Designing a minibinder against a bacterial plasmid stabilization protein

The target, a bacterial plasmid stabilization protein: MSKYKIFETNRFLDDLEDVGSNLRKKIYNKIQNYAYPQLKINPYYGQNIKKLINYDPPTWRYRIGDYRLFYEIEQKENIIYIIAIEIRHKAY

The starting minibinder, 66 residues long: SAGERAFNYAMIKYGLPEDGEEGEAVRKAVMEAFGVKSVSEIDAEKDPKRMEEIVKEEVEKWRKSQ

The predicted pose of the binder on its target:
Amino acid sequence: MSKYKIFETNRFLDDLEDVGSNLRKKIYNKIQNYAYPQLKINPYYGQNIKKLINYDPPTWRYRIGDYRLFYEIEQKENIIYIIAIEIRHKAY
Amino acid sequence: SAGERAFNYAMIKYGLPEDGEEGEAVRKAVMEAFGVKSVSEIDAEKDPKRMEEIVKEEVEKWRKSQ
């Protein structure tokens, strides 16, 4: 069933540490329950997945609520490297 | 390369990473600011804060010019 493995990079973990502990738990739970199960099956195509234009190495974005998860794919070993999360807060 | 990844991360943090035109414009401005012909030539580990500062500044300039 699952074809890919998730590797969480230090930059991604640092992004999570920069938010408050309550918000961090909420975000990470959503990622683990919604994003990772989908990405482990097919990280290239699917709902909420978009390949970023002109990124090298190639980079994809998974949209989940008000958050965006960014990742690279190591195709030879079927590893998904989670490189960042963007957490947009309202700036009104 | 370390330069490319640092640029990509800075664009994710400060820019609109899904906006190809913004990404192209900021990339060119970064290359000019560092005096290089490719972002891959930048030694991002030497001064990682500088990449983020320049990207943030150039994103703001780009958006104001639109």

The site on the target combines a basic cluster (Lys50, Arg61, Arg68), a hydrophobic patch (Phe70, Ile83, Ala84) and a loop that includes Leu52 through Pro57. Glu72, Glu86 and the helix residues Arg11 and Asp15 add further charges. The binder meets this surface with its first helix, the following loop and part of its second helix. All structures and binding effects described here are computed, not measured. Each mutant carries substitutions in the binder and is compared with the current lead, the best design so far.

Does E18R strengthen or weaken the complex with the target? It is predicted to weaken it. In the starting design, Glu18 reaches from the binder's loop to form salt bridges with target Lys50, Arg61 and Arg68. The mutant cannot be placed reliably on the target, so its contacts are unknown, but an arginine would probably be repelled by that cluster. The starting design remains the lead.

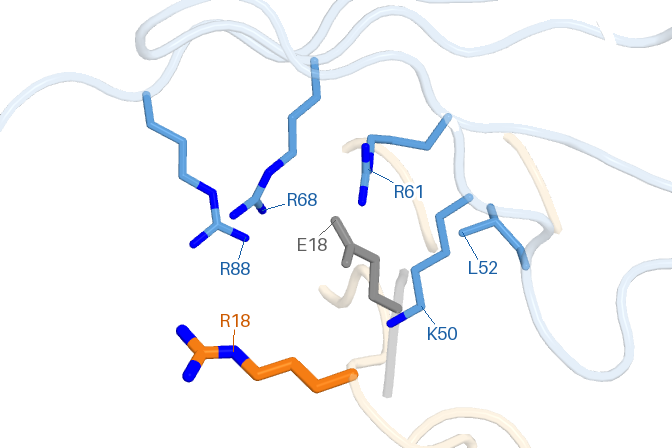
E18R laid onto the earlier design's pose, with the old side chain gray, the new one orange, and target residues including Lys50, Arg61 and Arg68 blue. The close-ups each come from a single predicted structure, whose polar contacts are dashed; a bond that most other predictions lack is treated as absent in the text.

Are L16D and G23A tolerated together without loss of affinity? Yes, and predicted affinity even improves. In the binder's loop, Leu16 only grazes target Arg88, whereas Asp16 forms a salt bridge with target Arg68. In the second helix, Gly23 has no lasting contact, while Ala23 rests against target Tyr55, as binder Met11 now does too. Either substitution could supply the benefit, and both are carried forward.

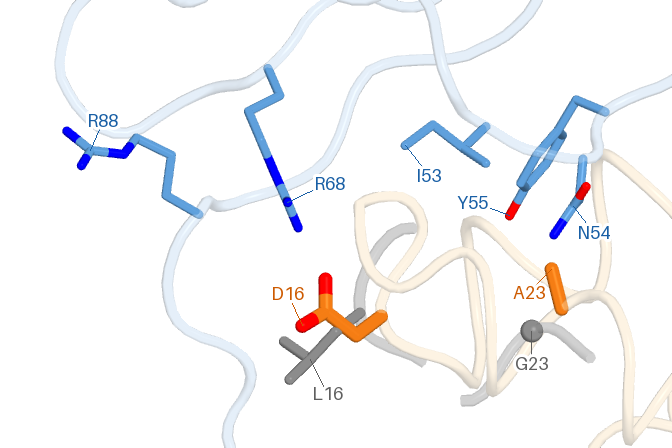
L16D and G23A with target Asn54, Tyr55, Arg68 and Arg88.

Does combining K13E with R27M weaken binding? Yes, the predicted loss is large. Lys13, in the binder's first helix, only brushes target Glu86 and Lys90, and Glu13 gains a salt bridge with target Arg11. However, binder Met27 lacks the hydrogen bond that Arg27 donates to the backbone of target Asn54, and binder Tyr9 loses hold of target Asp15 and Ala84. These losses may outweigh the new charge pair. Neither substitution is kept.

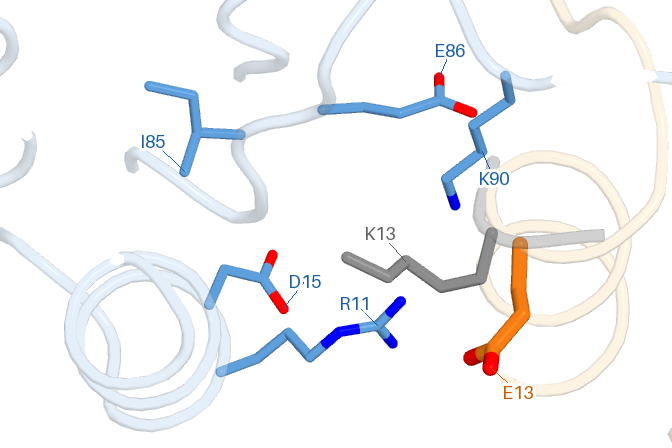
K13E with target Arg11, Asp15, Glu86 and Lys90.

Is P17S with R27K a gain, a loss or a wash? A wash, by prediction. Binder Ser17 still lies against target Phe70 but lacks the proline's contact with target Arg68, and binder Asp16 loses its salt bridge to that arginine. Binder Lys27 preserves the hydrogen bond to the backbone of target Asn54, which suggests that another long donor can stand in for Arg27. The current lead is unchanged.

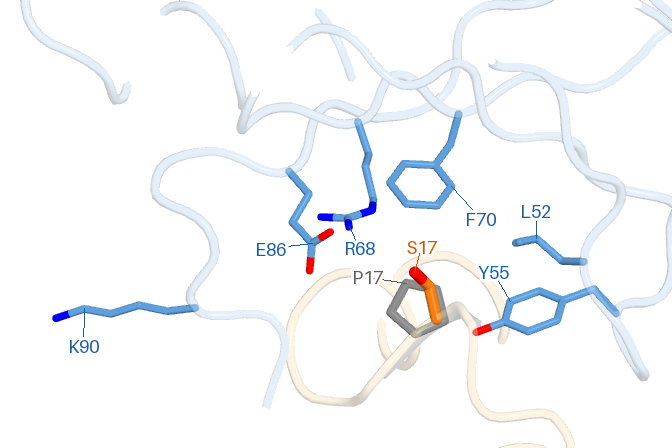
P17S with target Tyr55, Arg68 and Phe70.

Do N8H and R27K together strengthen or weaken the complex? They are predicted to weaken it greatly. Asn8, in the binder's first helix, sits against target Tyr55 and hydrogen bonds to the backbone of target Asp56. The mutant has no dependable bound arrangement to inspect. Since R27K is tolerated in the previous pair, suspicion falls on the histidine ring, although it is not tested alone. Both substitutions are dropped.

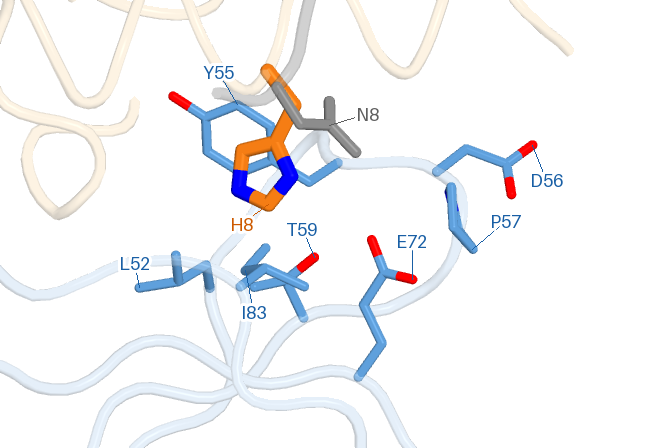
N8H with target Tyr55, Asp56, Thr59 and Glu72.

Can the binder take I12F and E24L without losing affinity? Yes, computed affinity is about the same. Binder Ile12 contacts target Phe70 and Ala84, and the larger Phe12 also reaches target Tyr55, Thr59 and Ile83. Meanwhile binder Tyr9 loses its hydrogen bond to target Asp15, perhaps offsetting the extra packing. Binder position 24 only skims target Asn54 with either side chain. The current lead stays.

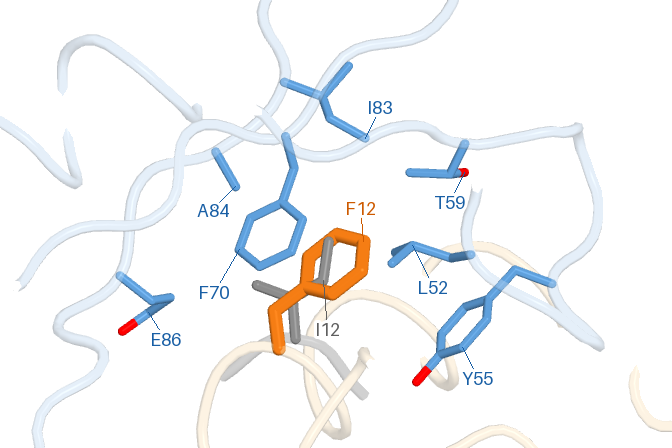
I12F with target Tyr55, Thr59, Phe70, Ile83 and Ala84.

Does G20P with P48E weaken binding? No, it strengthens predicted binding. Early in the binder's second helix, Gly20 makes a backbone hydrogen bond to target Asn54, whereas Pro20 sets its ring against target Ile53. In the third helix, Pro48 has no stable partner, but Glu48 forms a salt bridge with target Arg11. Together these seem to more than repay the packing that binder Met11 and Ala23 lose at target Tyr55. Both substitutions join the lead.

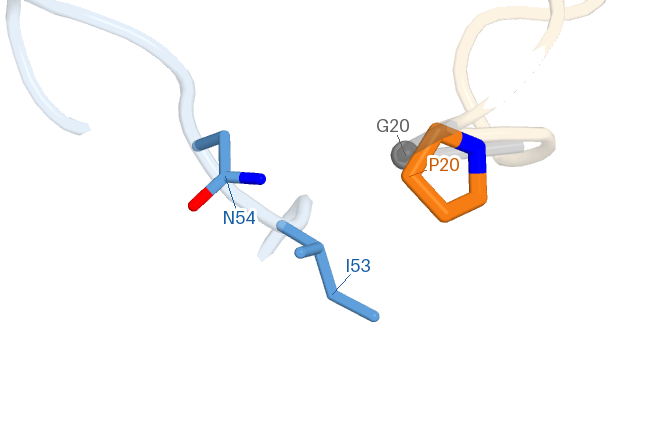
G20P with target Ile53 and Asn54.

A quick check on E18K: gain, loss or wash? A predicted loss. The salt bridges from binder Glu18 to target Lys50, Arg61 and Arg68 vanish, and Lys18 finds no lasting partner. The binder shifts on the target and picks up backbone hydrogen bonds elsewhere, but these apparently cannot compensate for reversing the charge beside the basic cluster. Glu18 stays.

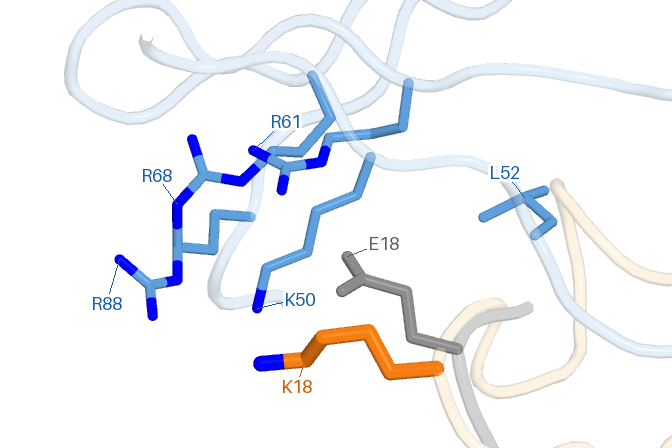
E18K with target Lys50, Arg61 and Arg68.

Does N8R strengthen or weaken the complex? It strengthens the modelled complex. Binder Arg8 gives up the asparagine's hydrogen bond to the backbone of target Asp56 but stays against target Tyr55. Its greater reach adds packing with target Thr59 and Ile83, a hydrogen bond to that threonine and a salt bridge with target Glu72. A long stem with a positive tip seems well suited to a hydrophobic surface bordered by an acid. This mutant becomes the current lead.

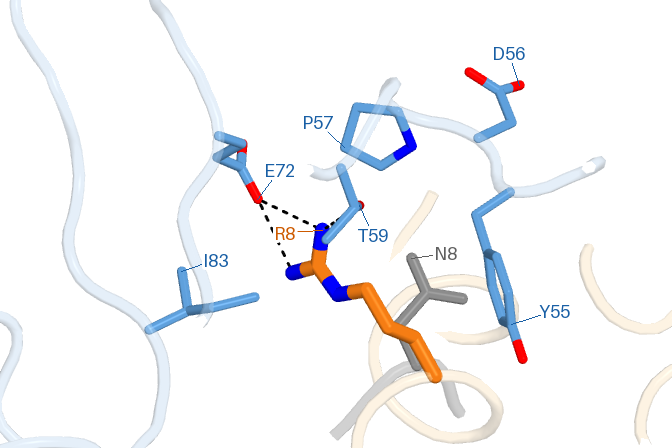
N8R with target Tyr55, Thr59, Glu72 and Ile83.

Are E18D and R27V tolerated without loss of affinity? No, predicted affinity falls. Binder Asp18 keeps the salt bridges to target Arg61 and Arg68 but loses target Lys50 and Leu52, plausibly because it is shorter than glutamate. The side chain of binder Val27 cannot hydrogen bond to target Asn54 as Arg27 does. Either change could be responsible, and neither is kept.

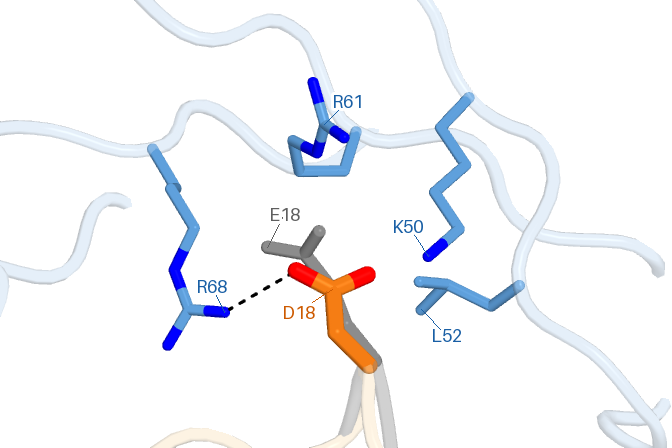
E18D with target Lys50, Leu52, Arg61 and Arg68.

Does I12V weaken binding? Yes, it is predicted to. Binder Ile12 touches target Phe70, Ala84 and Glu86, while Val12, smaller by one carbon, reaches only the phenylalanine. The hydrophobic patch is probably left underfilled, a reading consistent with the earlier tolerance of a bulkier residue here. The lead retains Ile12.

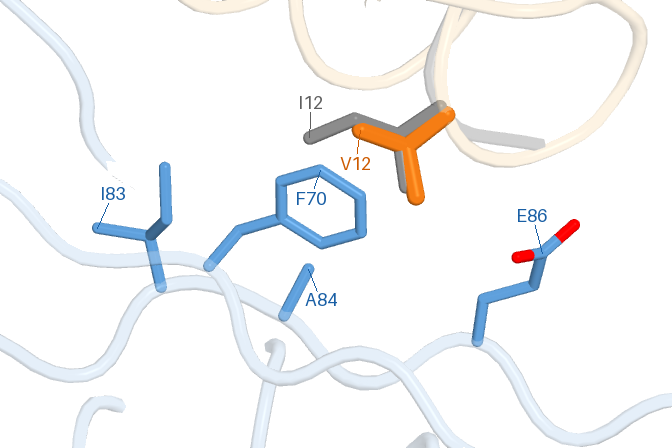
I12V with target Phe70, Ala84 and Glu86.

Is Y14F a gain, a loss or a wash? The prediction is a wash. Neither Tyr14 nor Phe14, in the binder's first helix, makes sustained contact with the target, so removing the hydroxyl appears to cost the interface nothing. The current lead keeps its tyrosine.

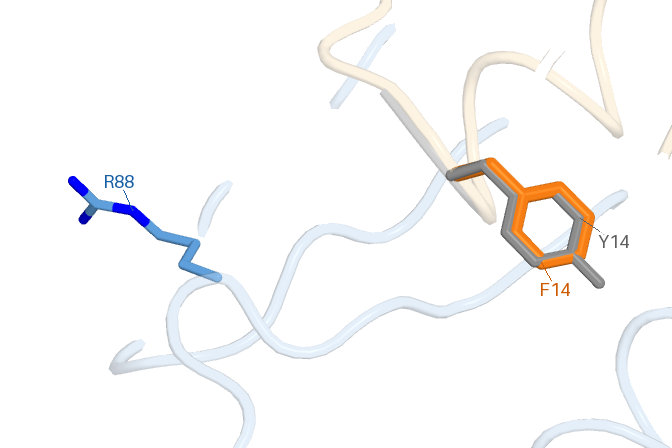
Y14F with target Arg88.

Do P17A and E18R strengthen or weaken the complex? They are expected to weaken it severely. In the current lead, Pro17 lies against target Phe70 and its backbone hydrogen bonds to target Tyr55, while Glu18 engages the target's basic cluster. The mutant's placement is too uncertain to read contacts from. Charge reversal is a likely cause, given the earlier results at position 18, and the alanine's share is unknown. Both are discarded.

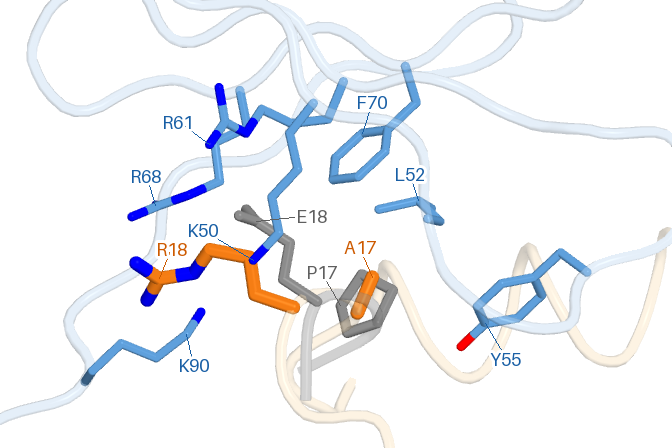
P17A and E18R laid onto the earlier design's pose, with target Lys50, Tyr55, Arg61, Arg68 and Phe70.

Are R8L and Y14F tolerated without loss of affinity? No, computed affinity declines. Binder Leu8 still rests on target Tyr55, but it lacks the arginine's salt bridge with target Glu72, its hydrogen bond to target Thr59 and its packing against target Thr59 and Ile83. Binder Ile12 also loses touch with target Ala84. Position 14 again has no lasting partner, and since Y14F alone makes little difference, the leucine is the likely cause. Neither substitution is carried forward.

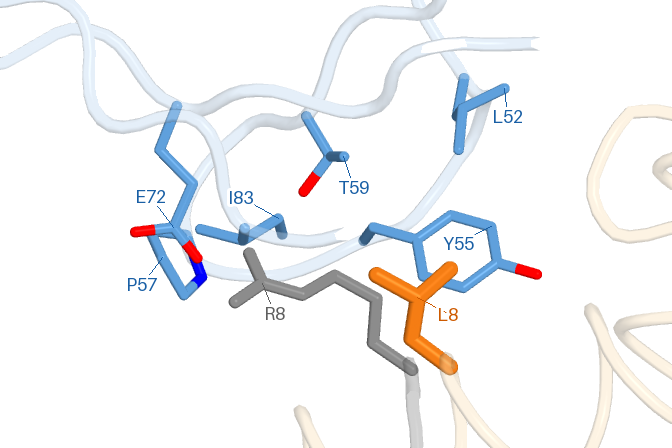
R8L with target Tyr55, Thr59, Glu72 and Ile83.

Does E18R alone weaken binding in the current lead? Yes, predicted affinity drops sharply. Binder Arg18 still touches target Arg61, but its positive charge now sits close to both that residue and target Arg68, where glutamate makes salt bridges. Binder Pro17 also loses its backbone hydrogen bond to target Tyr55. Attraction has probably turned into repulsion, and Glu18 is retained.

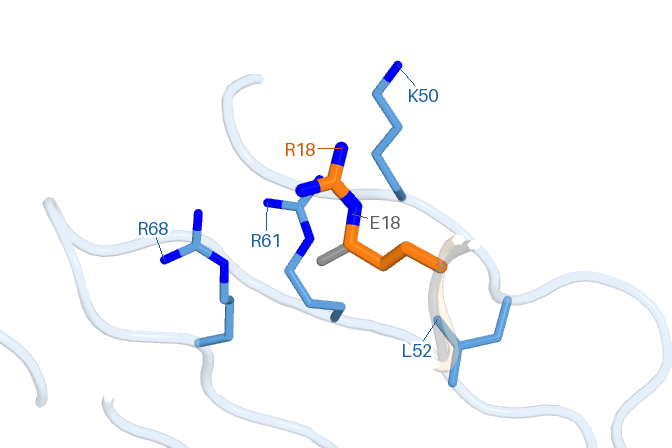
E18R with target Lys50, Leu52, Arg61 and Arg68.

A quick check on Y9Q with Y14E: gain, loss or wash? A predicted wash. Binder Tyr9 lies against target Arg11, Asp15 and Ala84 and hydrogen bonds to the aspartate, whereas Gln9 keeps only the contact with the arginine. Binder Glu14, like the tyrosine it replaces, has no regular partner on the target, and binder Arg8 gains some packing against target Glu72. The contacts do not fully explain why losing the ring at position 9 costs so little. The current lead keeps both tyrosines.

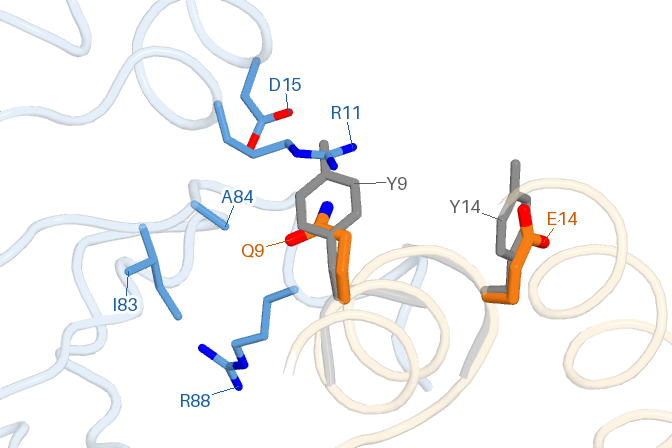
Y9Q and Y14E with target Arg11, Asp15, Ala84 and Arg88.

Do R5W and R27Y strengthen or weaken the complex? They weaken the modelled complex greatly. In the binder's first helix, Trp5 stays against target Pro57 but cannot replace the salt bridge from Arg5 to target Glu72. Binder Tyr27 has no sustained contact, so the hydrogen bond to the backbone of target Asn54 is gone, as is the one between binder Pro17 and target Tyr55. The lost polar contacts probably account for the result, though the blame cannot be divided between the two substitutions. Both are dropped.

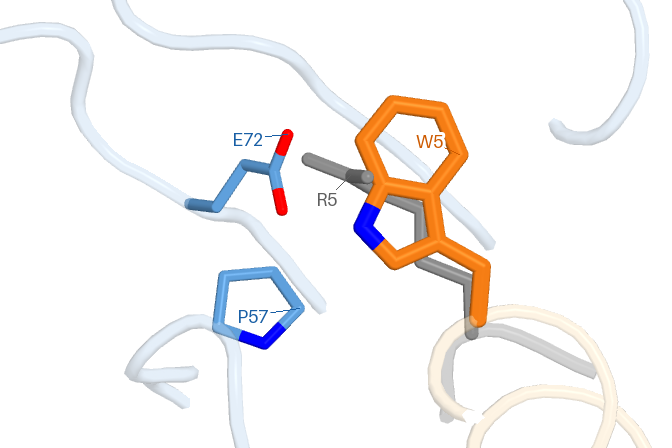
R5W with target Pro57 and Glu72.

The best design overall carries N8R, L16D, G20P, G23A and P48E. It is predicted to bind far better than the starting design, and its interface is modelled with confidence.

Its sequence is: SAGERAFRYAMIKYGDPEDPEEAEAVRKAVMEAFGVKSVSEIDAEKDEKRMEEIVKEEVEKWRKSQ

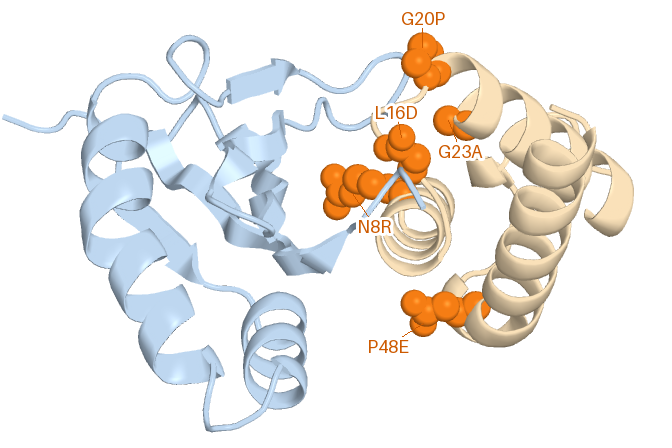
The whole final complex, with the target pale blue, the binder pale orange and the side chains that differ from the start as orange spheres.

The predictions favor a binder that matches the target's charges on both sides of its hydrophobic patch. The clearest preference is for glutamate at binder position 18, facing target Lys50, Arg61 and Arg68. Arginine is favored at binder position 8, where it lies along target Tyr55, Thr59 and Ile83 and joins binder Arg5 in pairing with target Glu72. Binder position 12 does best with a hydrophobic side chain at least as large as isoleucine over target Phe70 and Ala84. Binder position 27 appears to suit a long donor, arginine or lysine, for the backbone of target Asn54, although it is never changed alone. The binder pairs Asp16 with Ala23 and Pro20 with Glu48 are also favored, each placing an acid near a target arginine and a compact nonpolar residue near the target's loop.

The predictions argue most strongly against a positive charge at binder position 18. They also disfavor valine at position 12, leucine and probably histidine at position 8, and the combinations that put hydrophobic or aromatic residues in place of Arg5 or Arg27. Binder positions 14 and 24 appear to leave more freedom, as does position 9 despite its contacts.